# Shaping a nanobody against a NodB homology domain

The target is a NodB homology domain-containing protein from Bacteroidota, and the sequence used here may be a single domain of it.

Target sequence: MRTLLIVMLTVFAFSSNAQFKWPNGTKAAVVFTYDDGLDCHLDVAVPQLDEFGLKGTFFCTGNSPSLYNRTEEWRAITTRGHELGNHTLFHPCDGAGRDWVKPEYDLRTYTPEQIVAELKTANTLLKAVDGKTDRSYGYTCSDYVAGGVDFTDSIKNMFVAARCDGPIPEAMNGYKTWKTPSYTSVDPDIKDLIAQVEEAKAKGTIVVFMFHSVGGGYLNTAADVHKKLLQYVSENSDDLYSDSFINVMKYVKENQ

The binder is a 122-residue nanobody (VHH), numbered sequentially along its chain rather than by an antibody scheme.

Starting design: DVQLVESGGGSVQAGGSLRLSCAASGRTLSVLAMAWFRQAPGKEREFVVAIDLIGGGASYADSVKGRFTISVDNAKDTVYLQMNSLKPEDTAVYYCAAGSWPSRRTERYHYWGLGTQVTVSS

Here is the predicted structure of the unmutated complex.
């Protein structure tokens, strides 16, 4: 009620506390996201997700060799409920202290207009692949500053939500859909990944996993560890809601 | 869920050396970068060094380059800061910070220690 909203300037905060609920009595959300558009995503991650009836989000760089060489396979996964997300064209990052960042792709030398134009072009490329107009974004290196300017506000009309980094949130009220936390790990033990799921469940919130290589490569998660995590989540579907990043974020935005 | 504990601070005369440590404990799997920042009285917190815990690459502030060295304990989420040729200008509280990506910017770190005092007398 609008009169209650005025009198209850705190009602907006209390409405945020009015028991955000995950679907179907589930206690937490679990989201599987994968960066850079790698061959191992198609070869290992997708087959494992499909085996357990789970959905992933693949934040592809537009210049990914896998996206170029295997475009039809990347398209095909989207017909099975997996999402392609925007991870820029060229993977620009803040180059301070990062020798691998080439000068032409250093966010310190971009203008805000350049990053916005790159993201628009990457969305066009992904639309040509999967035919979809709703899109999610994954900040490359979790960087949201270009040319000294936080560009988050400039991209809100282009995306449903944007994945960043950070710890599992304490509550869904105040959840930042434009800089969502995500859990990054290298060579994790299955117990550590399950502990993240259980932390989200205990808090009534969400874990967004940020994977890179699965089954060998950089920032790796072993194939059997990835499979065991998916098995755990699928076997606990009474307690755990899982969908693509974009679908979970649509739910969050509609139910805050 | 991640705790950072600094140690090794103290007083030393100019030209001397100190070795700081920062131990990360708790749920440290997402800790892939660590850094040192410092804050002198009346000044803003200043970047000292960051290290990528995966690749081992480090980036130093110009004011400490060649005098300070960061290193990592191989099996632990612990970093050390060897501080040589100390100057009175190095006097500050030194803070350990941790996050997923190395950065010179404080807002990119999600976990912070309480700090350890370093005092360099002339």

The target's site consists mostly of loops, including the stretches around R98, D143, D165 and V186, with a helix carrying D192 and E199 alongside. All structures and outcomes here come from computation, not measurement. Each candidate is built on the best design so far, the incumbent, and compared with it. Changes always refer to nanobody residues.

## CDR1 and the charged contacts

In the L32Y candidate, predicted recognition of the target is better. This CDR1 leucine rests against the target's T184 and V186. Tyrosine keeps that packing and adds hydrogen bonds to their backbone, a plausible source of the gain, though the binder's W101 also shifts from target C141 and S142 toward T184 and L219. L32Y is carried forward.

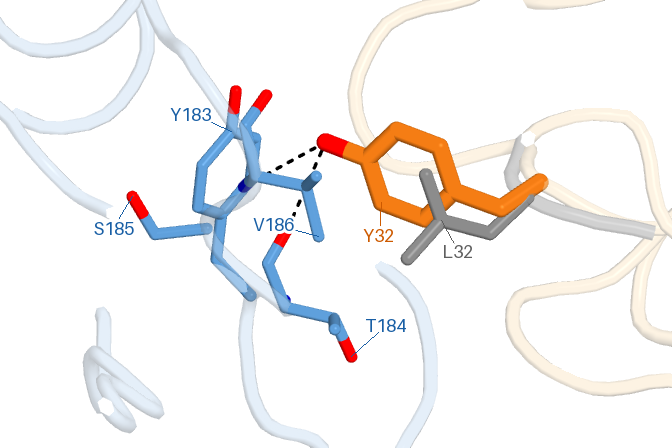
L32Y beside target T184 and V186, with the old side chain gray, the new one orange and target residues blue. Throughout, dashed lines are the polar contacts of just the one model drawn; the description keeps to bonds found in a majority of the models.

The R108H candidate's affinity is estimated to be far lower than the incumbent's. In CDR3, this arginine forms salt bridges with target D143 and D165, hydrogen-bonds to the backbone of C141 and S142, and lies against Y144. Histidine is shorter and mostly neutral, so it probably cannot serve this acidic patch. The candidate has no reliable pose.

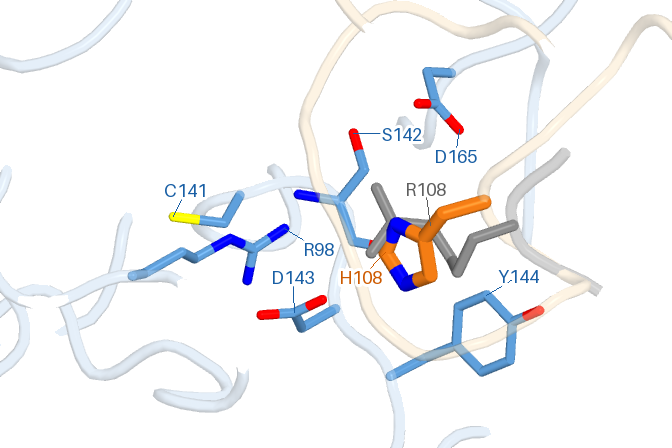
R108H with target C141, S142, D143, Y144 and D165.

The R27Q candidate is expected to bind much more weakly. The CDR1 arginine pairs with E199 on the target's helix. Glutamine can hydrogen-bond but has no charge to offer, which may be why the modelled complex becomes uncertain.

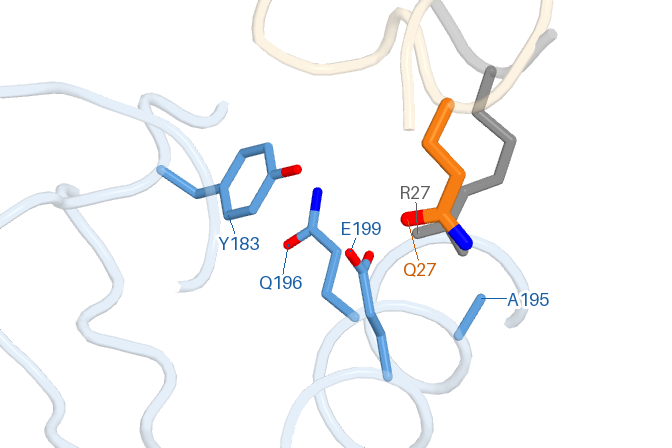
R27Q near target Q196 and E199.

Taken together, L29I and Y111S appear to strongly disfavor predicted binding. L29 in CDR1 sits against target Y183 and D192, while Y111 in CDR3 only grazes P167. One change moves a side-chain branch and the other removes a ring, but without a dependable pose this pair cannot tell us which matters.

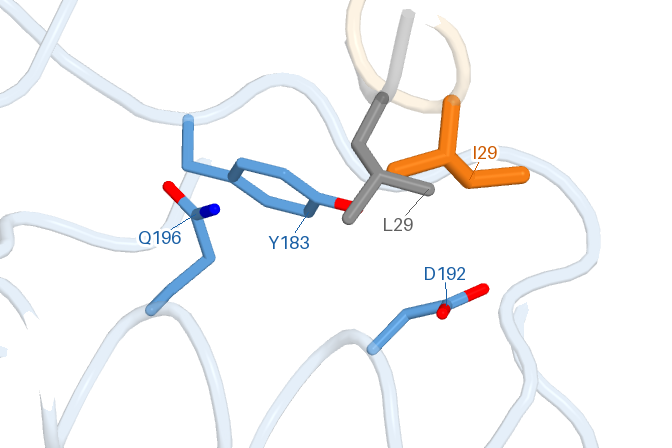
L29I, laid onto the earlier design's pose, with target Y183, D192 and Q196.

Introducing Y32H is predicted to raise binding substantially. Histidine gives up tyrosine's backbone hydrogen bonds and its contact with target V186, settling against T184 and S185. Nearby, the binder's L29 gains packing on S185 and P188, and its S30 makes a backbone-to-backbone hydrogen bond with T184. The benefit may therefore lie in how CDR1 sits as a whole. This becomes the incumbent.

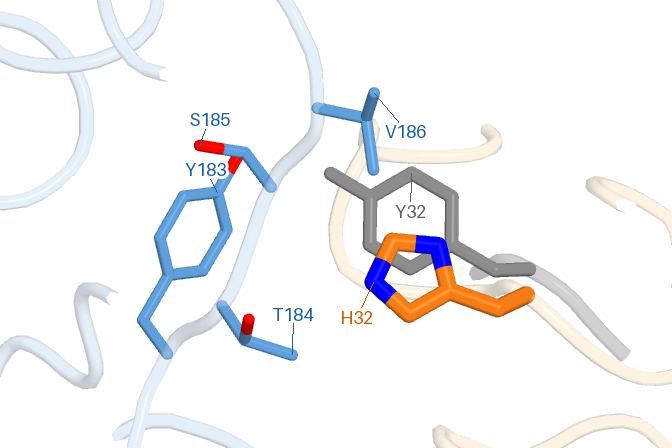
Y32H against target Y183 through V186.

## CDR3 and the loops around V145 and D165

With R105Y and T106E together, predicted recognition is better. Tyrosine lies on target V145, as arginine did, and position 106 has no consistent contact before or after. Elsewhere, the binder's W101 regains target L219 and R27 renews its bridge to E199, while S30 loses its hydrogen bonding to T184. A ring suits a valine surface, but neither change can be credited alone. Both are kept.

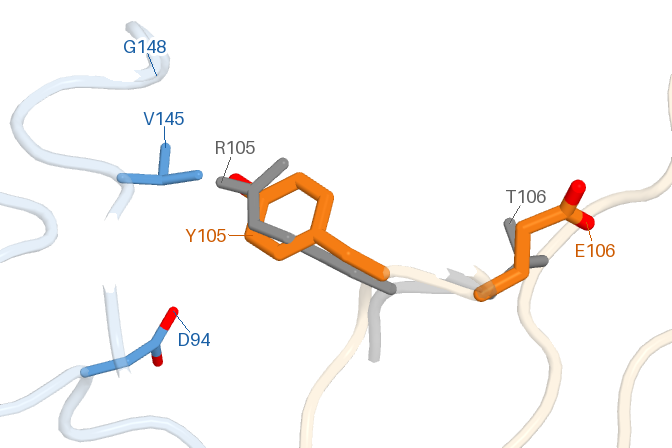
R105Y and T106E with target D94, V145 and G148.

The S100D candidate's affinity is estimated to fall far below the incumbent's. This CDR3 serine sits against target D165, so aspartate would put like charges side by side in what may also be a tight space. No convincing pose emerges.

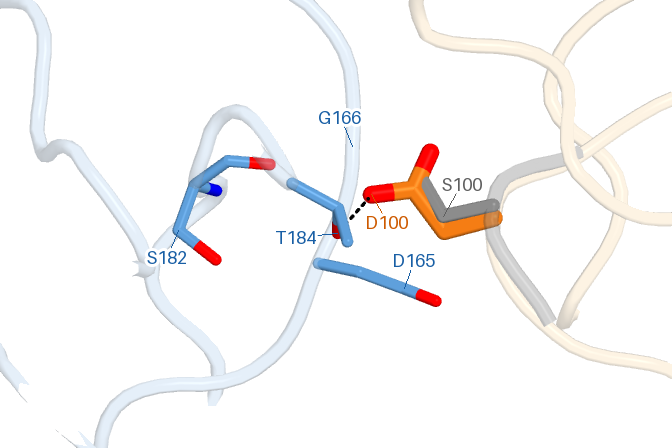
S100D near target D165, G166 and T184.

The candidate combining S100N and E107W is expected to bind much more weakly too. Asparagine adds bulk without charge beside target D165, and tryptophan replaces a CDR3 glutamate that just brushes Y144. The pose is unreliable, and either change could be responsible.

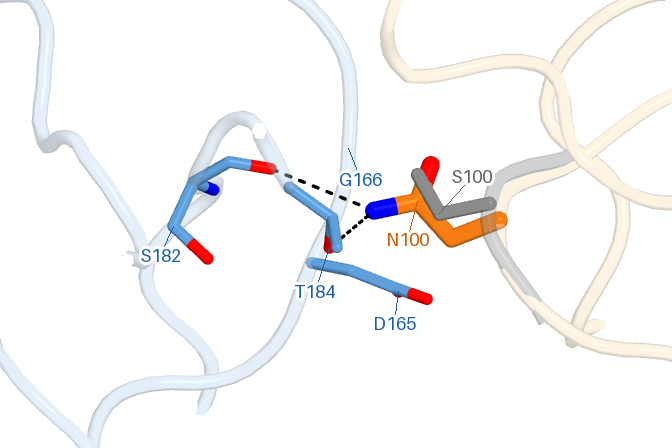
S100N near target D165, G166 and T184.

Taken on its own, Y105F appears neutral for predicted binding. Phenylalanine covers target V145 as tyrosine does, suggesting that the hydroxyl contributes little. The incumbent keeps its tyrosine.

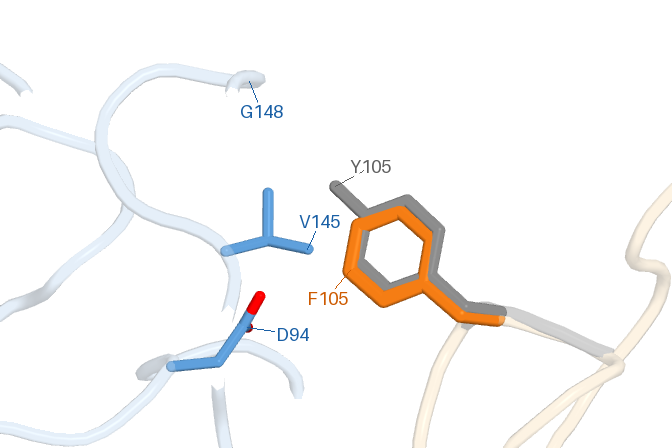
Y105F beside target V145.

Introducing Y111S alone is expected to lower binding sharply. Serine loses tyrosine's faint touch on target P167, which hardly explains so large a drop. The binder's H110 also loses its hydrogen bond to target D165, and L29 leaves P188, so the ring may help hold the loops in place. This change could account for the earlier result with L29I, whose own effect remains unknown.

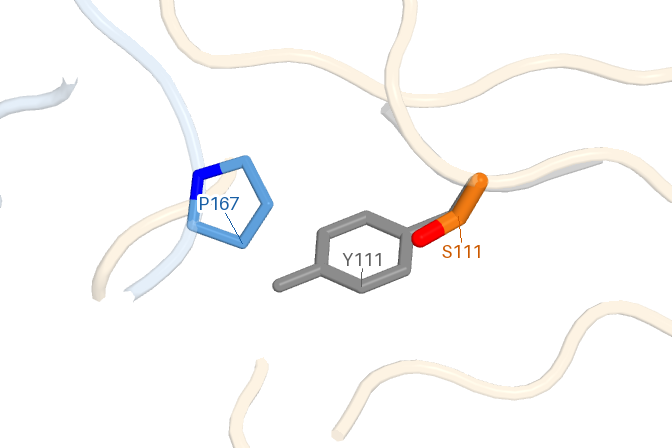
Y111S near target P167.

In the candidate with S30A and Y105F, predicted recognition is poorer. Alanine still touches target Y183 and phenylalanine still covers V145, but CDR1 rearranges: L29 leaves the target's S185 and P188, and H32 shifts from S185 toward T184 and V186. Since Y105F alone is about neutral on this incumbent, losing the serine hydroxyl is the likelier cause.

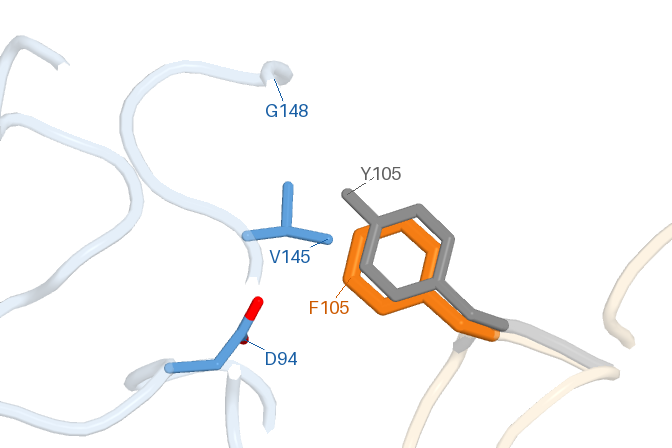
Y105F, from the paired candidate, with target D94, V145 and G148.

## The loop around R98 and the rest of the interface

The P102I candidate's affinity is estimated to be higher than the incumbent's. Proline at this CDR3 position makes a backbone hydrogen bond to target R98. Isoleucine preserves it and adds packing against G97 and R98, while the neighboring W101 gains contact with target D165 and H212. A branched nonpolar side chain plausibly covers this loop more fully. P102I joins the incumbent.

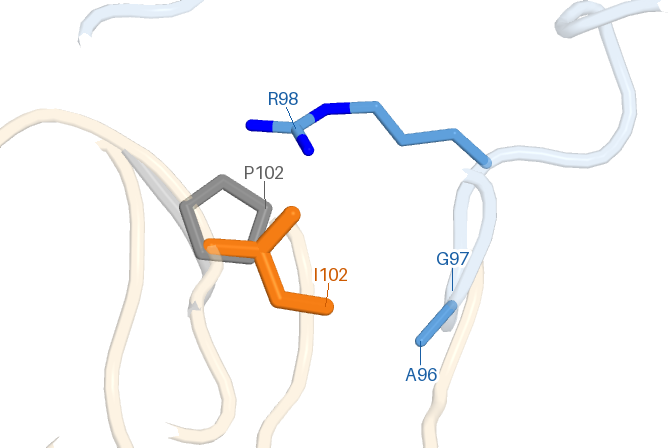
P102I against target A96, G97 and R98.

The E107M candidate is predicted to show far weaker binding, and it has no trustworthy pose. The glutamate's marginal contact with target Y144 does not explain this. It may support CDR3's shape or charge balance, which would also fit the result when E107W accompanied S100N.

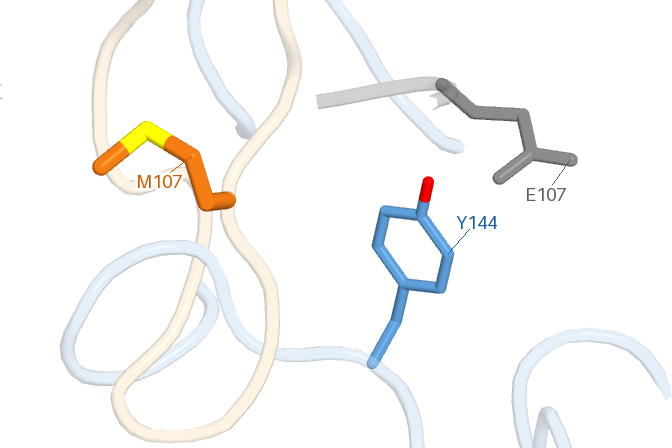
E107M, laid onto the earlier design's pose, near target Y144.

By itself, H32L appears to leave predicted binding about the same. Restoring the original leucine trades contact with target S185 for V186, and the binder's W101 picks up a hydrogen bond to S142. Given the earlier gains at position 32, its preference seems to depend on the rest of the binder. Histidine stays.

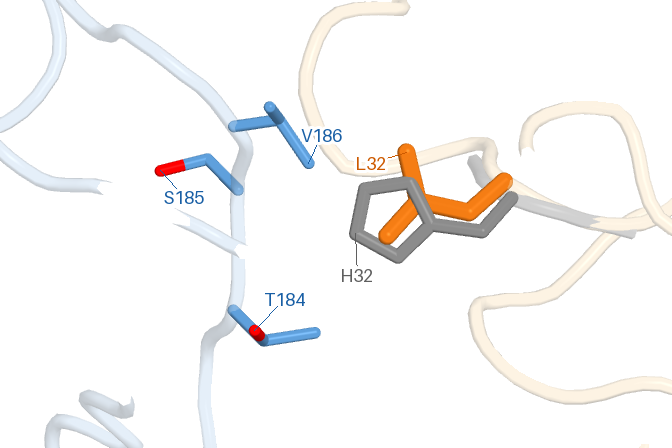
H32L beside target T184, S185 and V186.

Introducing S100D with Y105W is predicted to lower binding greatly, leaving the pose unresolved. Aspartate again replaces the serine facing target D165, and tryptophan enlarges the ring over V145. S100D was damaging alone on an earlier incumbent, so this says little about tryptophan.

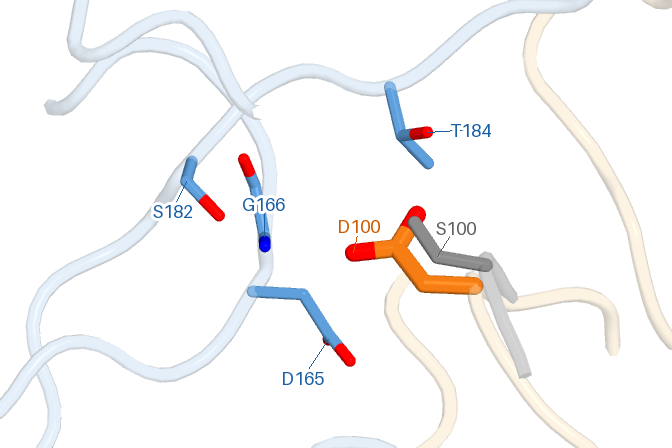
S100D, laid onto the earlier design's pose, near target D165 and G166.

In the Y105M candidate, predicted recognition is intact. Methionine keeps the contact with target V145 and reaches Y144 too, although the binder's R104 loses its salt bridge to D94. Nonpolar coverage seems sufficient here, with or without a ring. With no clear gain, tyrosine remains.

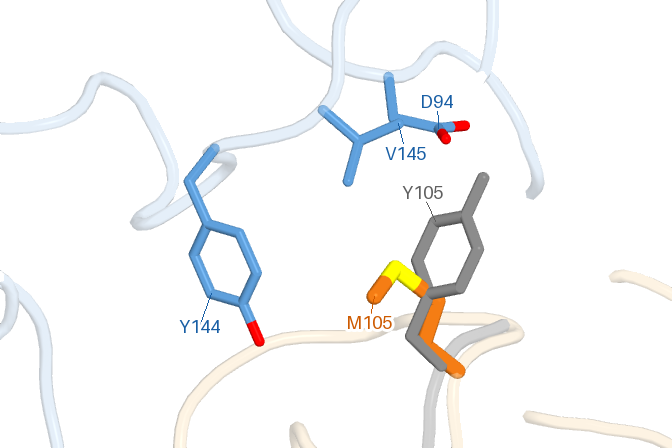
Y105M with target D94, Y144 and V145.

The S59M candidate's affinity is estimated to be lower than the incumbent's. This CDR2 serine touches target A96, and methionine extends onto G97 as well. However, the binder's I102 loses G97 and its R104 loses A96, so the longer side chain seems to displace CDR3 from the same loop.

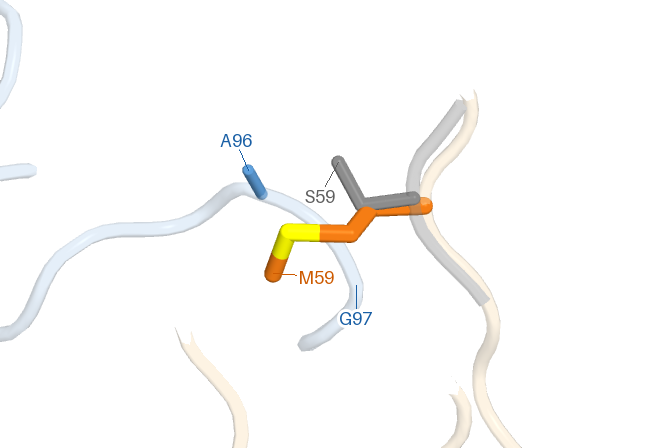
S59M against target A96 and G97.

## What this target wants

The best design is the P102I candidate, which differs from the start by L32H, P102I, R105Y and T106E. Its modelled interface is confident, and its predicted binding is far better than the starting design's.

Final design: DVQLVESGGGSVQAGGSLRLSCAASGRTLSVHAMAWFRQAPGKEREFVVAIDLIGGGASYADSVKGRFTISVDNAKDTVYLQMNSLKPEDTAVYYCAAGSWISRYEERYHYWGLGTQVTVSS

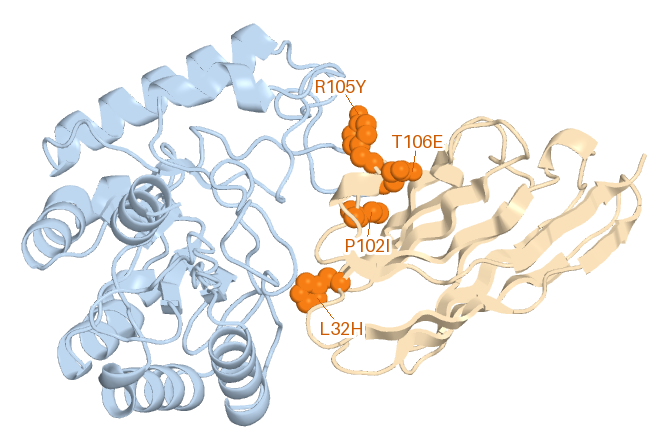
The final complex, with the target pale blue, the binder pale orange and side chains that differ from the start as orange spheres.

The predictions favor arginines facing the target's acidic residues: binder R108 for D143 and D165, and R27 for E199. Between those patches, the binder's W101 lies against target D165, T184, M210, H212 and L219, while its H110 hydrogen-bonds to D165 and its R104 pairs with D94. These latter positions were never varied, so their importance is inferred from structure alone.

Nonpolar packing is favored at binder position 102, where isoleucine covers target G97 and R98, and at 105, where tyrosine, phenylalanine and methionine serve comparably over V145. In CDR1, L29 and S30 lie along the target's Y183 to D192 stretch, and position 32 accepts histidine or leucine in the final setting.

The predictions favor keeping serine at binder positions 59 and 100, and probably at 30. They argue against an acid facing target D165, against bulk that crowds CDR3 off A96 and G97, and against replacing binder E107 or Y111 merely because they make so little contact.